The potassium binding protein Kbp from Flavobacteriales poses a problem of mixed chemistry. Its site spreads nonpolar side chains across loops and strands, among polar groups that need hydrogen-bond partners if a binder displaces their water.

Target sequence: MGLFSFIKNAGEKVFGGAETPEEKAAKVQEQVAKQGFDLSGVTFSADGDKIVVAGQALDINEKQKILATAGNIDGVEGVEDQLTLKTPLKIEIPDLSKTMYTVKSGDSLSKIAKEVYGDPMQYPKIFEANKPMLKHEDKIYPGQVLYIPQD

Starting binder, a 70-residue pair of helices: EREIEREIYEYIRQYRELAEYVNRQLELGRISAGELRAFLQQLEAIYQEIQRKIFELMEVRLEEYRRRNQ

Modelled complex:
């Protein structure tokens, strides 16, 4: 590969003390890449004494490893995190106000399942979750409190 | 009975607030794996309290119904 050989042999003076901020950022990027990280979509730049890492990391674990690796390089004073996440973790927050249902006049388990799940065919889920208080699928009464599972 | 219902809604509020806080920390990338695990355990504990209180309320309501319809 002549291009890499040419770059190496073009009178390159390898120093660890006289780099411009831009040259320092490029060396940090190279060192992080050597640790096996996929840095496609990630950029390294300098802002004064700091190395700014921007772009997109796959997830929170990858982001933390990239930043820690860059910050542990001898001669790096600080790392600024400007990474977004391609796949951020998020907790699904169920509507827990719907875990309790008070039976109304005219209700059936299937009507309740339609209201709370959008699907009347899920009524057995309510029945099973309320045993042994519910002994029969058709024996509910107004004012009765039911637990509504929120998987 | 009303005390039990109030407690259920209080736990529901606590669950929502904690989960929203955790989601904000996740979005910012400012939470460790150990911290996340601890928060998830807290969320599970609150959910279990909600469920327990619902069954407690259910039992009270069933006893009231039986007394009215004896």
């Amino acid at each position: 590969m002549g291009l890499f050989s040419f770059i190496k042999n073009a009178g390159e003076k390898v120093f660890g003390g006289a780099e411009t901020p831009e040259e320092k950022a490029a060396k940090v990027q190279e060192q992080v890449a050597k640790q096996g990280f996929d840095l496609s979509g990630v950029t390294f730049s300098a802002d004064g004494d700091k190395i700014v890492v921007a772009g997109q990391a796959l997830d929170i674990n990858e982001k933390q490893k990239i930043l820690a690796t860059a910050g542990n390089i001898d001669g790096v004073e600080g790392v600024e995190d400007q990474l977004t996440l391609k796949t951020p973790l998020k907790i699904e927050i169920p509507d827990l106000s719907k875990t309790m249902y008070t039976v109304k006049s005219g209700d059936s388990l299937s009507k309740i399942a339609k209201e709370v799940y959008g699907d009347p065919m899920q009524y057995p889920k309510i029945f099973e979750a309320n045993k042994p208080m519910l002994k029969h699928e058709d024996k509910i009464y107004p004012g009765q409190v039911l637990y509504i599972p929120q998987d | 009975e009303r005390e039990i219902e109030r407690e259920i809604y209080e736990y529901i509020r606590q669950y929502r607030e904690l989960a929203e806080y955790v989601n904000r920390q996740l979005e910012l990338g400012r939470i460790s794996a150990g911290e996340l695990r601890a928060f998830l355990q807290q969320l599970e504990a609150i959910y279990q309290e909600i469920q327990r209180k619902i069954f407690e309320l259910m039992e009270v309501r069933l006893e009231e119904y039986r007394r009215r319809n004896q």

Every structure and binding effect here is computed rather than measured. Each candidate is built from and compared with the reference, the best design so far, and only improvements are carried forward.

## Candidate 1

Problem: Is L57Y+M58W likely to reinforce the interaction?

Solution: No, it is likely to undermine it severely. The binder's Leu57 and Met58 rest on target Val145, with Met58 also reaching target Met133 and Leu146. The candidate has no reliable pose, perhaps because two bulky rings crowd this patch.

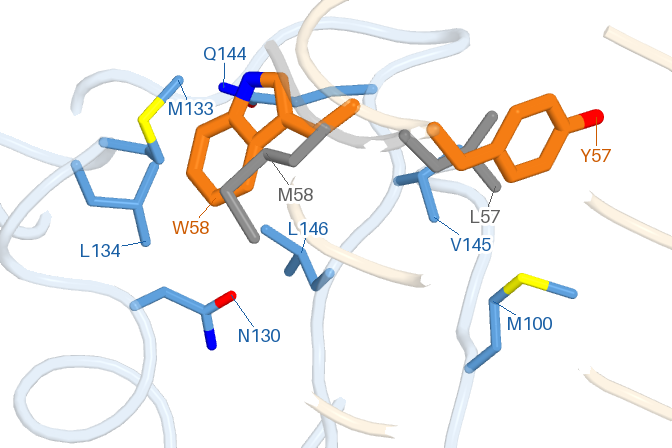
L57Y+M58W near target Met133, Val145 and Leu146, with old side chains gray, new ones orange and target residues blue. The close-ups each come from a single predicted structure, whose polar contacts are dashed; only those that persist from model to model count as bonds in the text.

## Candidate 2

Problem: Would Y15G+L28D+L36H be expected to mature affinity?

Solution: No, predicted affinity erodes sharply, and placement becomes uncertain. Both leucines only graze the target, whereas the binder's Tyr15 covers target Pro94 and Leu96. Losing that ring is a plausible cause, though not isolated here.

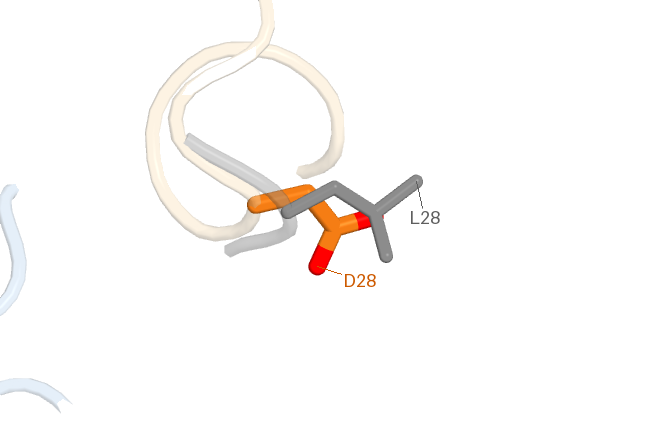
L28D overlaid on the reference pose, with no target residue close enough to draw.

## Candidate 3

Problem: Does predicted binding survive G29Q+E59N intact?

Solution: Yes, about intact, so the reference stays. In the binder's loop, Gln29 reaches target Thr84 and Leu85 and hydrogen-bonds to the latter's backbone, while Asn59 still meets target Met133. The added contacts bring no evident benefit.

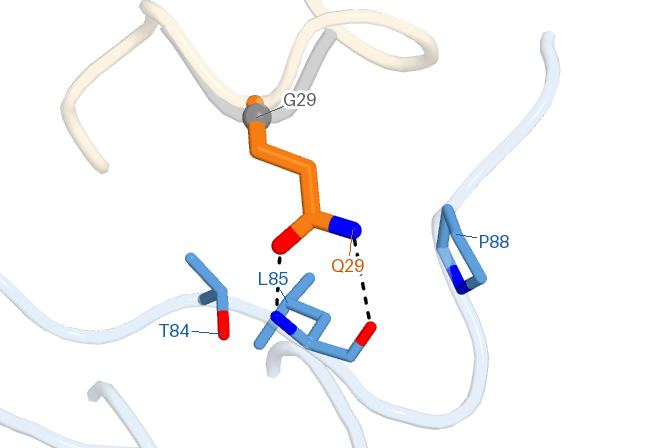
G29Q beside target Thr84, Leu85 and Pro88, with the old binder overlaid on the new pose.

## Candidate 4

Problem: Does F55T+R61N+Y65D damage the interface?

Solution: Yes, binding likely suffers badly. Along the binder's second helix, Phe55 meets target Tyr147, Arg61 hydrogen-bonds to the backbone of target Gly143, and Tyr65 meets target Tyr141. No dependable pose remains, possibly because the shorter polar replacements cannot reach these partners.

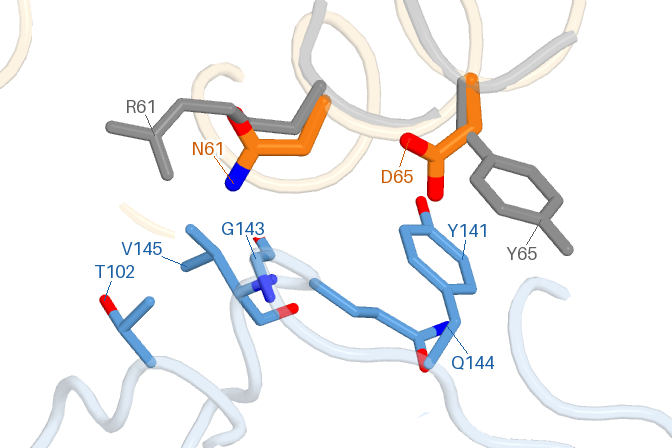
R61N+Y65D overlaid on the reference pose near target Tyr141, Gly143 and Val145.

## Candidate 5

Problem: Is N23Y+Y47V+L57M likely to reinforce the interaction?

Solution: No, it likely undermines it greatly, leaving the pose unresolved. The binder's Asn23 hydrogen-bonds to the backbone of target Ile91, and its Tyr47 to target Tyr147. Disrupting both bonds could be costly, but no single replacement can be blamed.

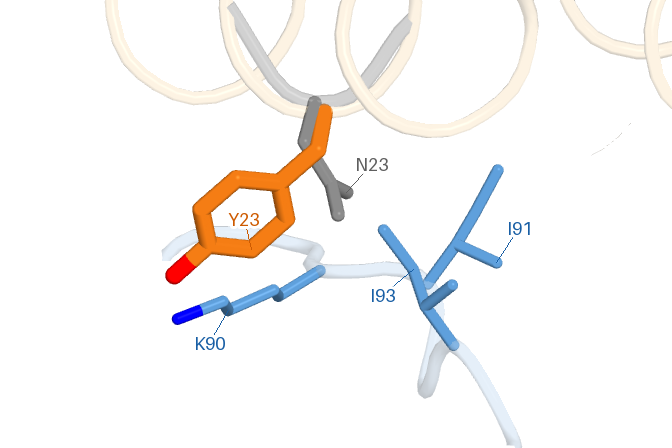
N23Y overlaid on the reference pose near target Lys90, Ile91 and Ile93.

## Candidate 6

Problem: Would Y15Q+E59R be expected to mature affinity?

Solution: No, computed affinity erodes. The binder's Gln15 trades ring packing on target Pro94 for a hydrogen bond to its backbone, and Arg59 lets go of target Met133. The binder's Asn23 also loses its bond to target Ile91.

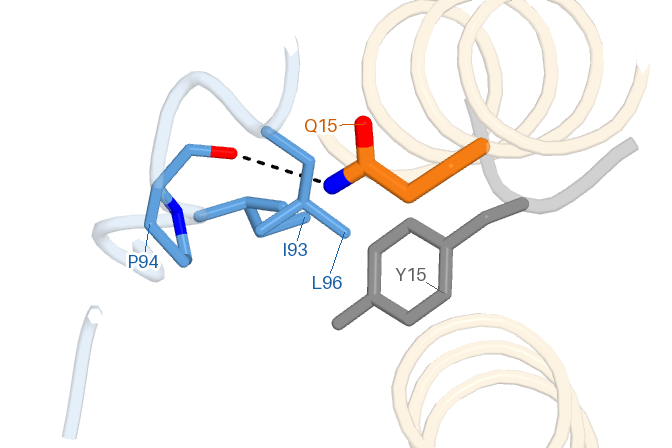
Y15Q beside target Ile93, Pro94 and Leu96.

## Candidate 7

Problem: Does predicted binding survive I8L+A19E+E59Q intact?

Solution: No, it is predicted to weaken greatly, with no trustworthy pose. The binder's Ala19 sits against target Ile93, so glutamate may force a charge onto a nonpolar surface. The other replacements, near target Met100 and Met133, may contribute.

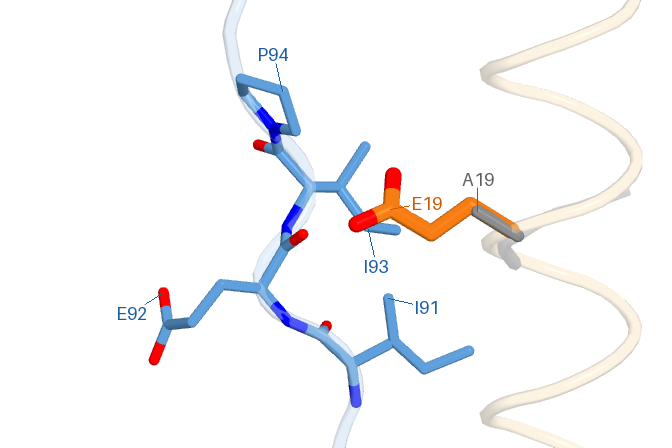
A19E overlaid on the reference pose near target Ile91, Glu92 and Ile93.

## Candidate 8

Problem: Can you tell whether I12N+L40E damages the interface?

Solution: Yes, binding likely suffers heavily. The binder's Ile12 and Leu40 touch target Leu96 and Ile91, respectively. Their polar replacements are presumably costly to bury against these greasy loop residues, and the candidate cannot be placed with confidence.

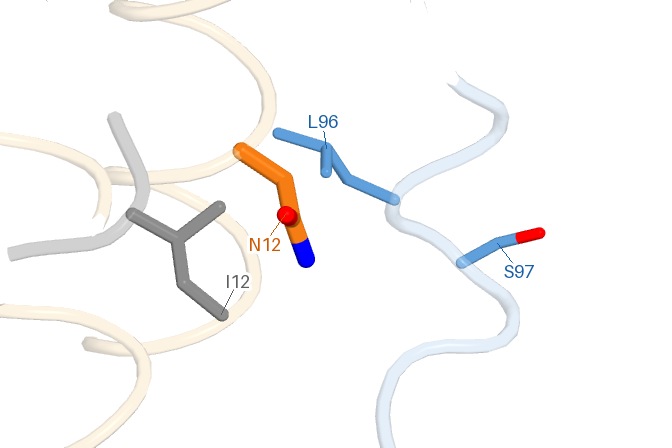
I12N beside target Leu96 and Ser97.

## Candidate 9

Problem: Is M58G likely to reinforce the interaction?

Solution: Yes, it likely does, and this becomes the reference. Glycine gives up most of the packing against target Met133, Val145 and Leu146, while the binder's Tyr47 gains packing on target Tyr147. Removing bulk may let the second helix settle better, even though binder Arg66 now approaches the similarly charged target Lys135.

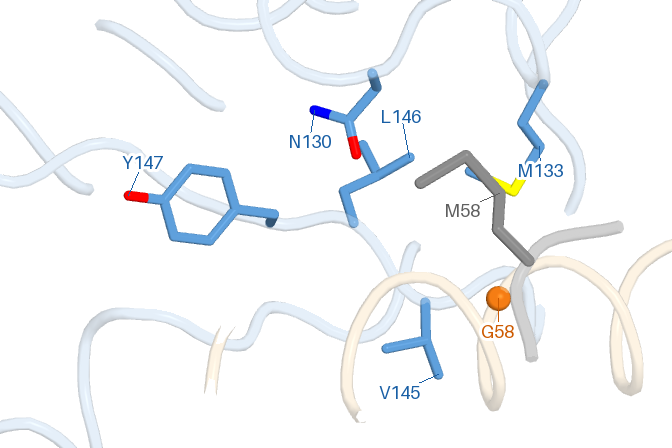
M58G beside target Met133, Val145, Leu146 and Tyr147.

## Candidate 10

Problem: Would Y15M be expected to mature affinity?

Solution: No, predicted affinity falls steeply. The binder's Met15 touches target Ile93 and Leu96 but leaves Pro94. A new salt bridge from binder Arg16 to target Asp95 does not compensate, suggesting that a flat ring against the proline matters.

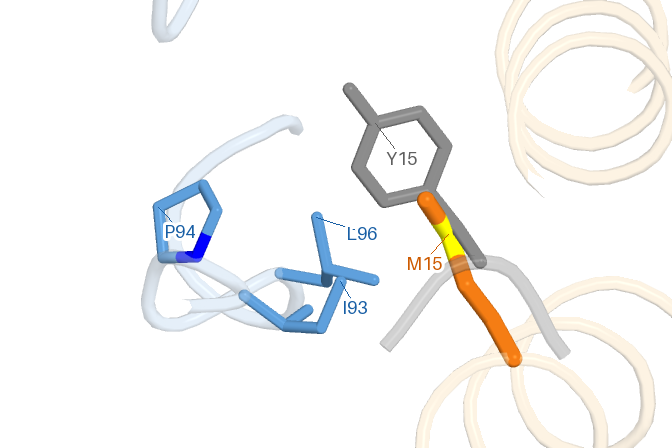
Y15M beside target Ile93, Pro94 and Leu96.

## Candidate 11

Problem: Does predicted binding survive Y47D+F55W intact?

Solution: No, it weakens in the model. The binder's Asp47 keeps the hydrogen bond to target Tyr147 but loses packing there and on target Leu96. Its Trp55 leaves target Tyr147 for Pro132 and the backbone of Ala129. Uncovering the target tyrosine may explain the loss.

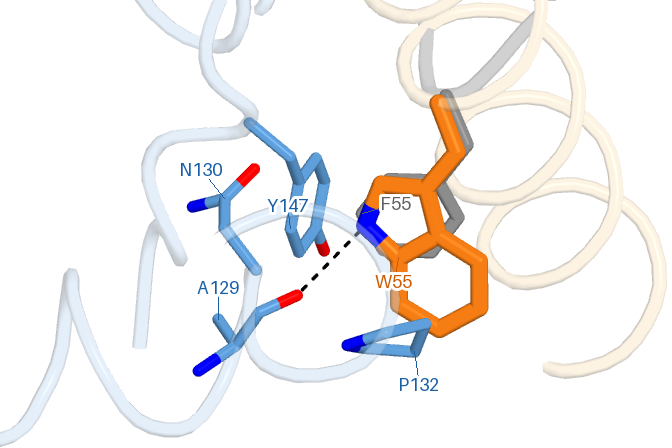
F55W among target Ala129, Asn130, Pro132 and Tyr147.

## Candidate 12

Problem: Does Y15V+L26W+R61L damage the interface?

Solution: Yes, binding likely suffers severely, and no clear pose emerges. The binder loses its ring at target Pro94, adds bulk at target Leu89, and gives up the side chain that bonds to target Gly143. Any of these could contribute.

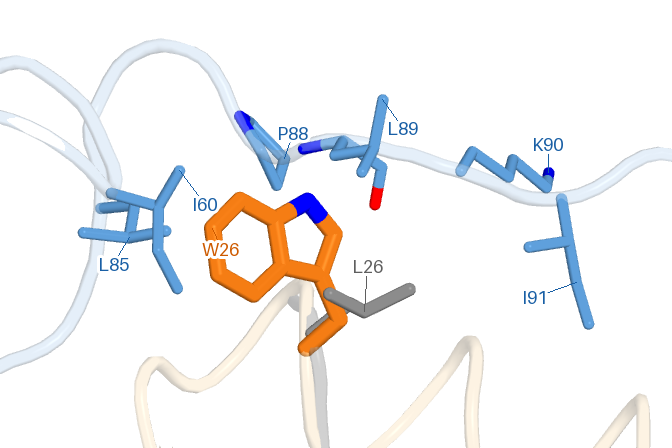
L26W overlaid on the reference pose near target Pro88, Leu89 and Ile91.

## Candidate 13

Problem: Is N23R likely to reinforce the interaction?

Solution: No, it likely undermines it greatly. The binder's Arg23 lies along target Ile91 and Ile93 but forfeits the hydrogen bond to the Ile91 backbone. Asparagine's short amide seems better placed to satisfy that loop.

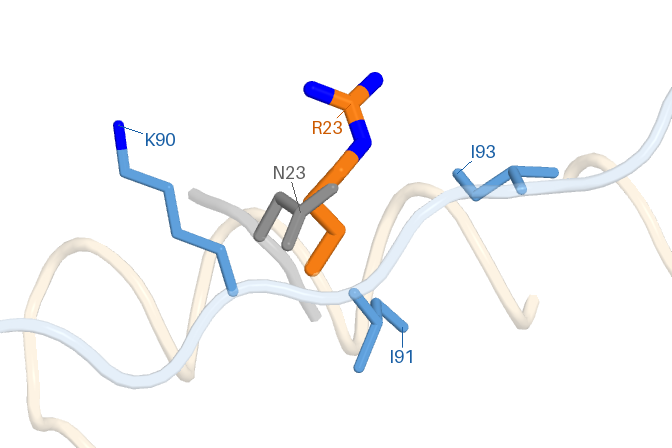
N23R beside target Lys90, Ile91 and Ile93.

## Candidate 14

Problem: Would N23Y alone be expected to mature affinity?

Solution: No, modelled affinity erodes. Tyrosine touches target Ile91 without bonding to its backbone, and the binder's Val22 loses contact there. Again, packing appears a poor substitute for the hydrogen bond.

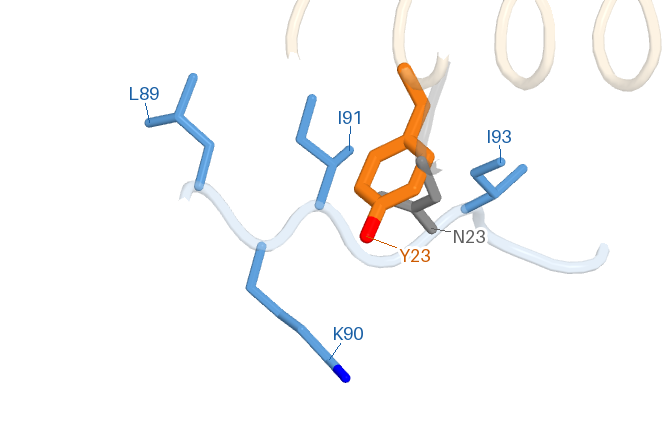
N23Y beside target Leu89, Lys90, Ile91 and Ile93.

## Candidate 15

Problem: Does predicted binding survive A19G+Y47R intact?

Solution: Yes, and it is predicted to improve, so both replacements join the reference. The binder's Arg47, with its long stem and polar tip, still touches target Leu96 and hydrogen-bonds to target Tyr147. In the first helix, Gly19 largely releases target Ile93, which Tyr15 now reaches, while Ile12 gains target Thr99 and Leu26 gains target Ile91. That helix may fit more snugly, but neither replacement earns sole credit.

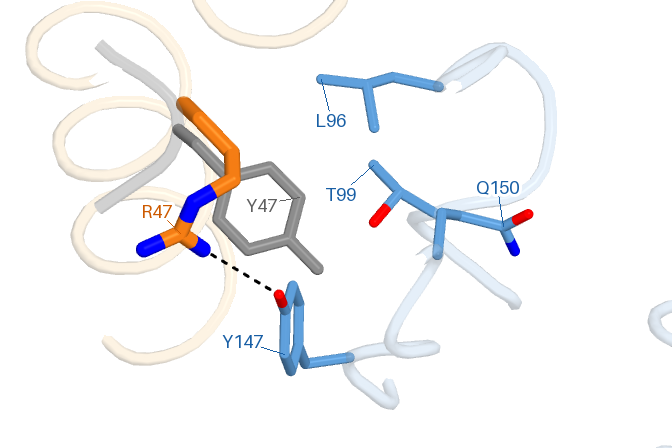
Y47R beside target Leu96, Thr99 and Tyr147.

## Candidate 16

Problem: Can you tell whether L26M+E27M+L28M damages the interface?

Solution: Binding likely holds, and the reference stays. The binder's Met26 keeps leucine's partners and adds target Lys90, Met27 meets target Pro88, and the Met28 backbone hydrogen-bonds to target Lys63. The contacts do not explain why nothing is gained.

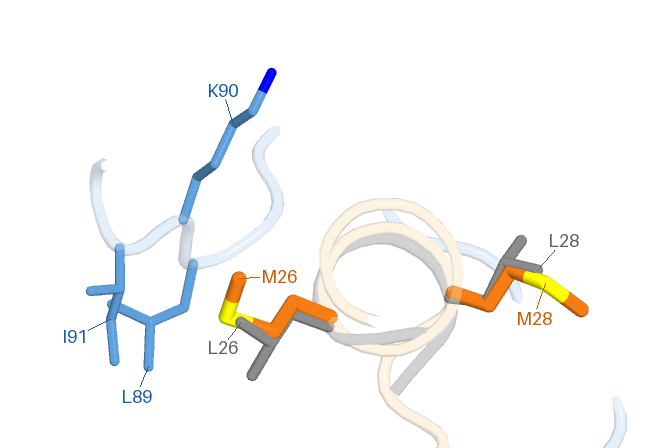
L26M+L28M with target Leu89, Lys90 and Ile91, the old binder overlaid on the new pose.

## Candidate 17

Problem: Is E59Y+V60A+Y65H likely to reinforce the interaction?

Solution: Yes, it likely does, and all three enter the reference. The binder's Tyr59 lies against target Met133 and hydrogen-bonds to its backbone, where glutamate made only glancing contact. Its His65 stays on target Tyr141, which gains a hydrogen bond with the backbone of binder Arg61. Position 60 has no lasting contact before or after. Tyrosine's ring and hydroxyl plausibly help, though their effect is not isolated.

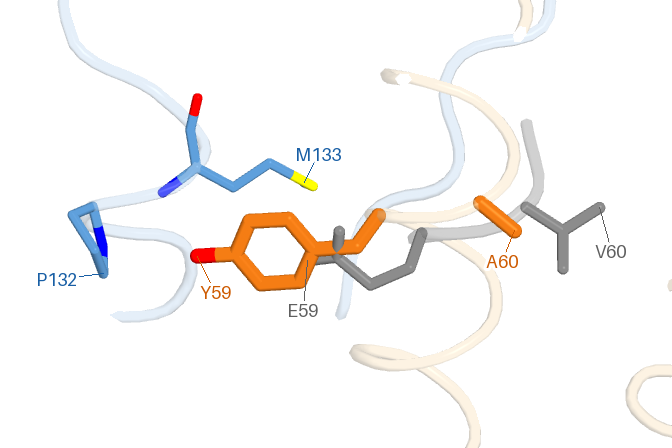
E59Y+V60A with target Pro132 and Met133.

## Candidate 18

Problem: Would A33G be expected to mature affinity?

Solution: No, predicted affinity stays flat, and the reference stands. Neither alanine nor glycine at this second-helix position makes steady contact with the target.

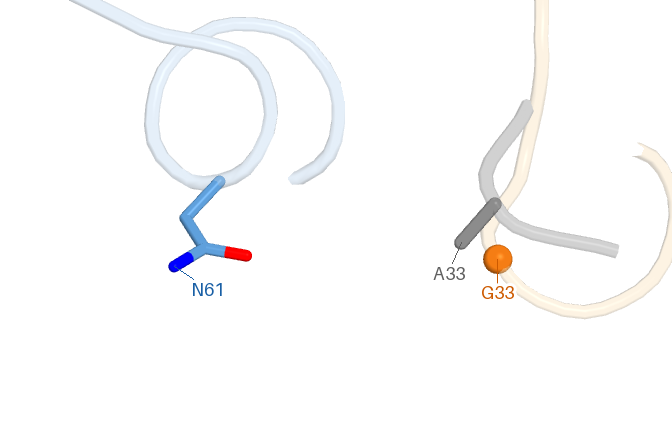
A33G near target Asn61.

## What the target wants

The best design is candidate 17, which carries A19G+Y47R+M58G+E59Y+V60A+Y65H and is predicted to bind far better than the start.

Final sequence: EREIEREIYEYIRQYRELGEYVNRQLELGRISAGELRAFLQQLEAIRQEIQRKIFELGYARLEEHRRRNQ

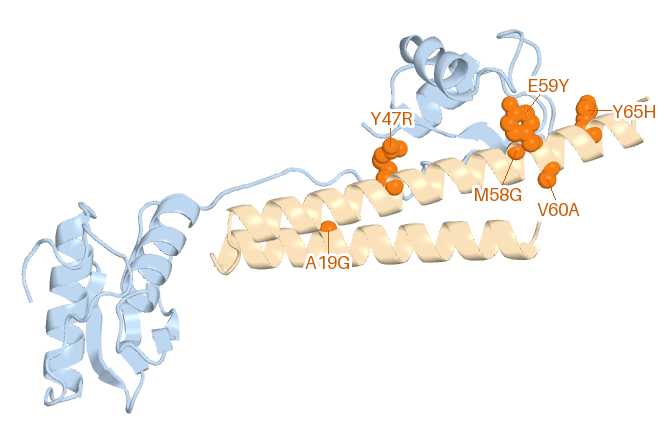
The final complex, with the target pale blue, the binder pale orange and side chains that differ from the start as orange spheres.

Along the target loop from Leu89 to Leu96, the predictions favor a binder with nonpolar Ile12 and Leu26 and an aromatic Tyr15. They also prefer Asn23 to arginine or tyrosine, although its hydrogen bond is not among the final contacts.

On the binder's second helix, they favor Ile54, Phe55 and Leu57 covering target Tyr147 and Val145, Arg61 reaching the backbone of target Gly143, and a ring at position 65 against target Tyr141. Binder positions 47 and 59 appear to suit side chains that both pack and hydrogen-bond.

The predictions argue for keeping binder position 58, and probably 19, small, and against placing short polar or acidic groups on the target's nonpolar patches. Extra contacts alone do not ensure a predicted gain.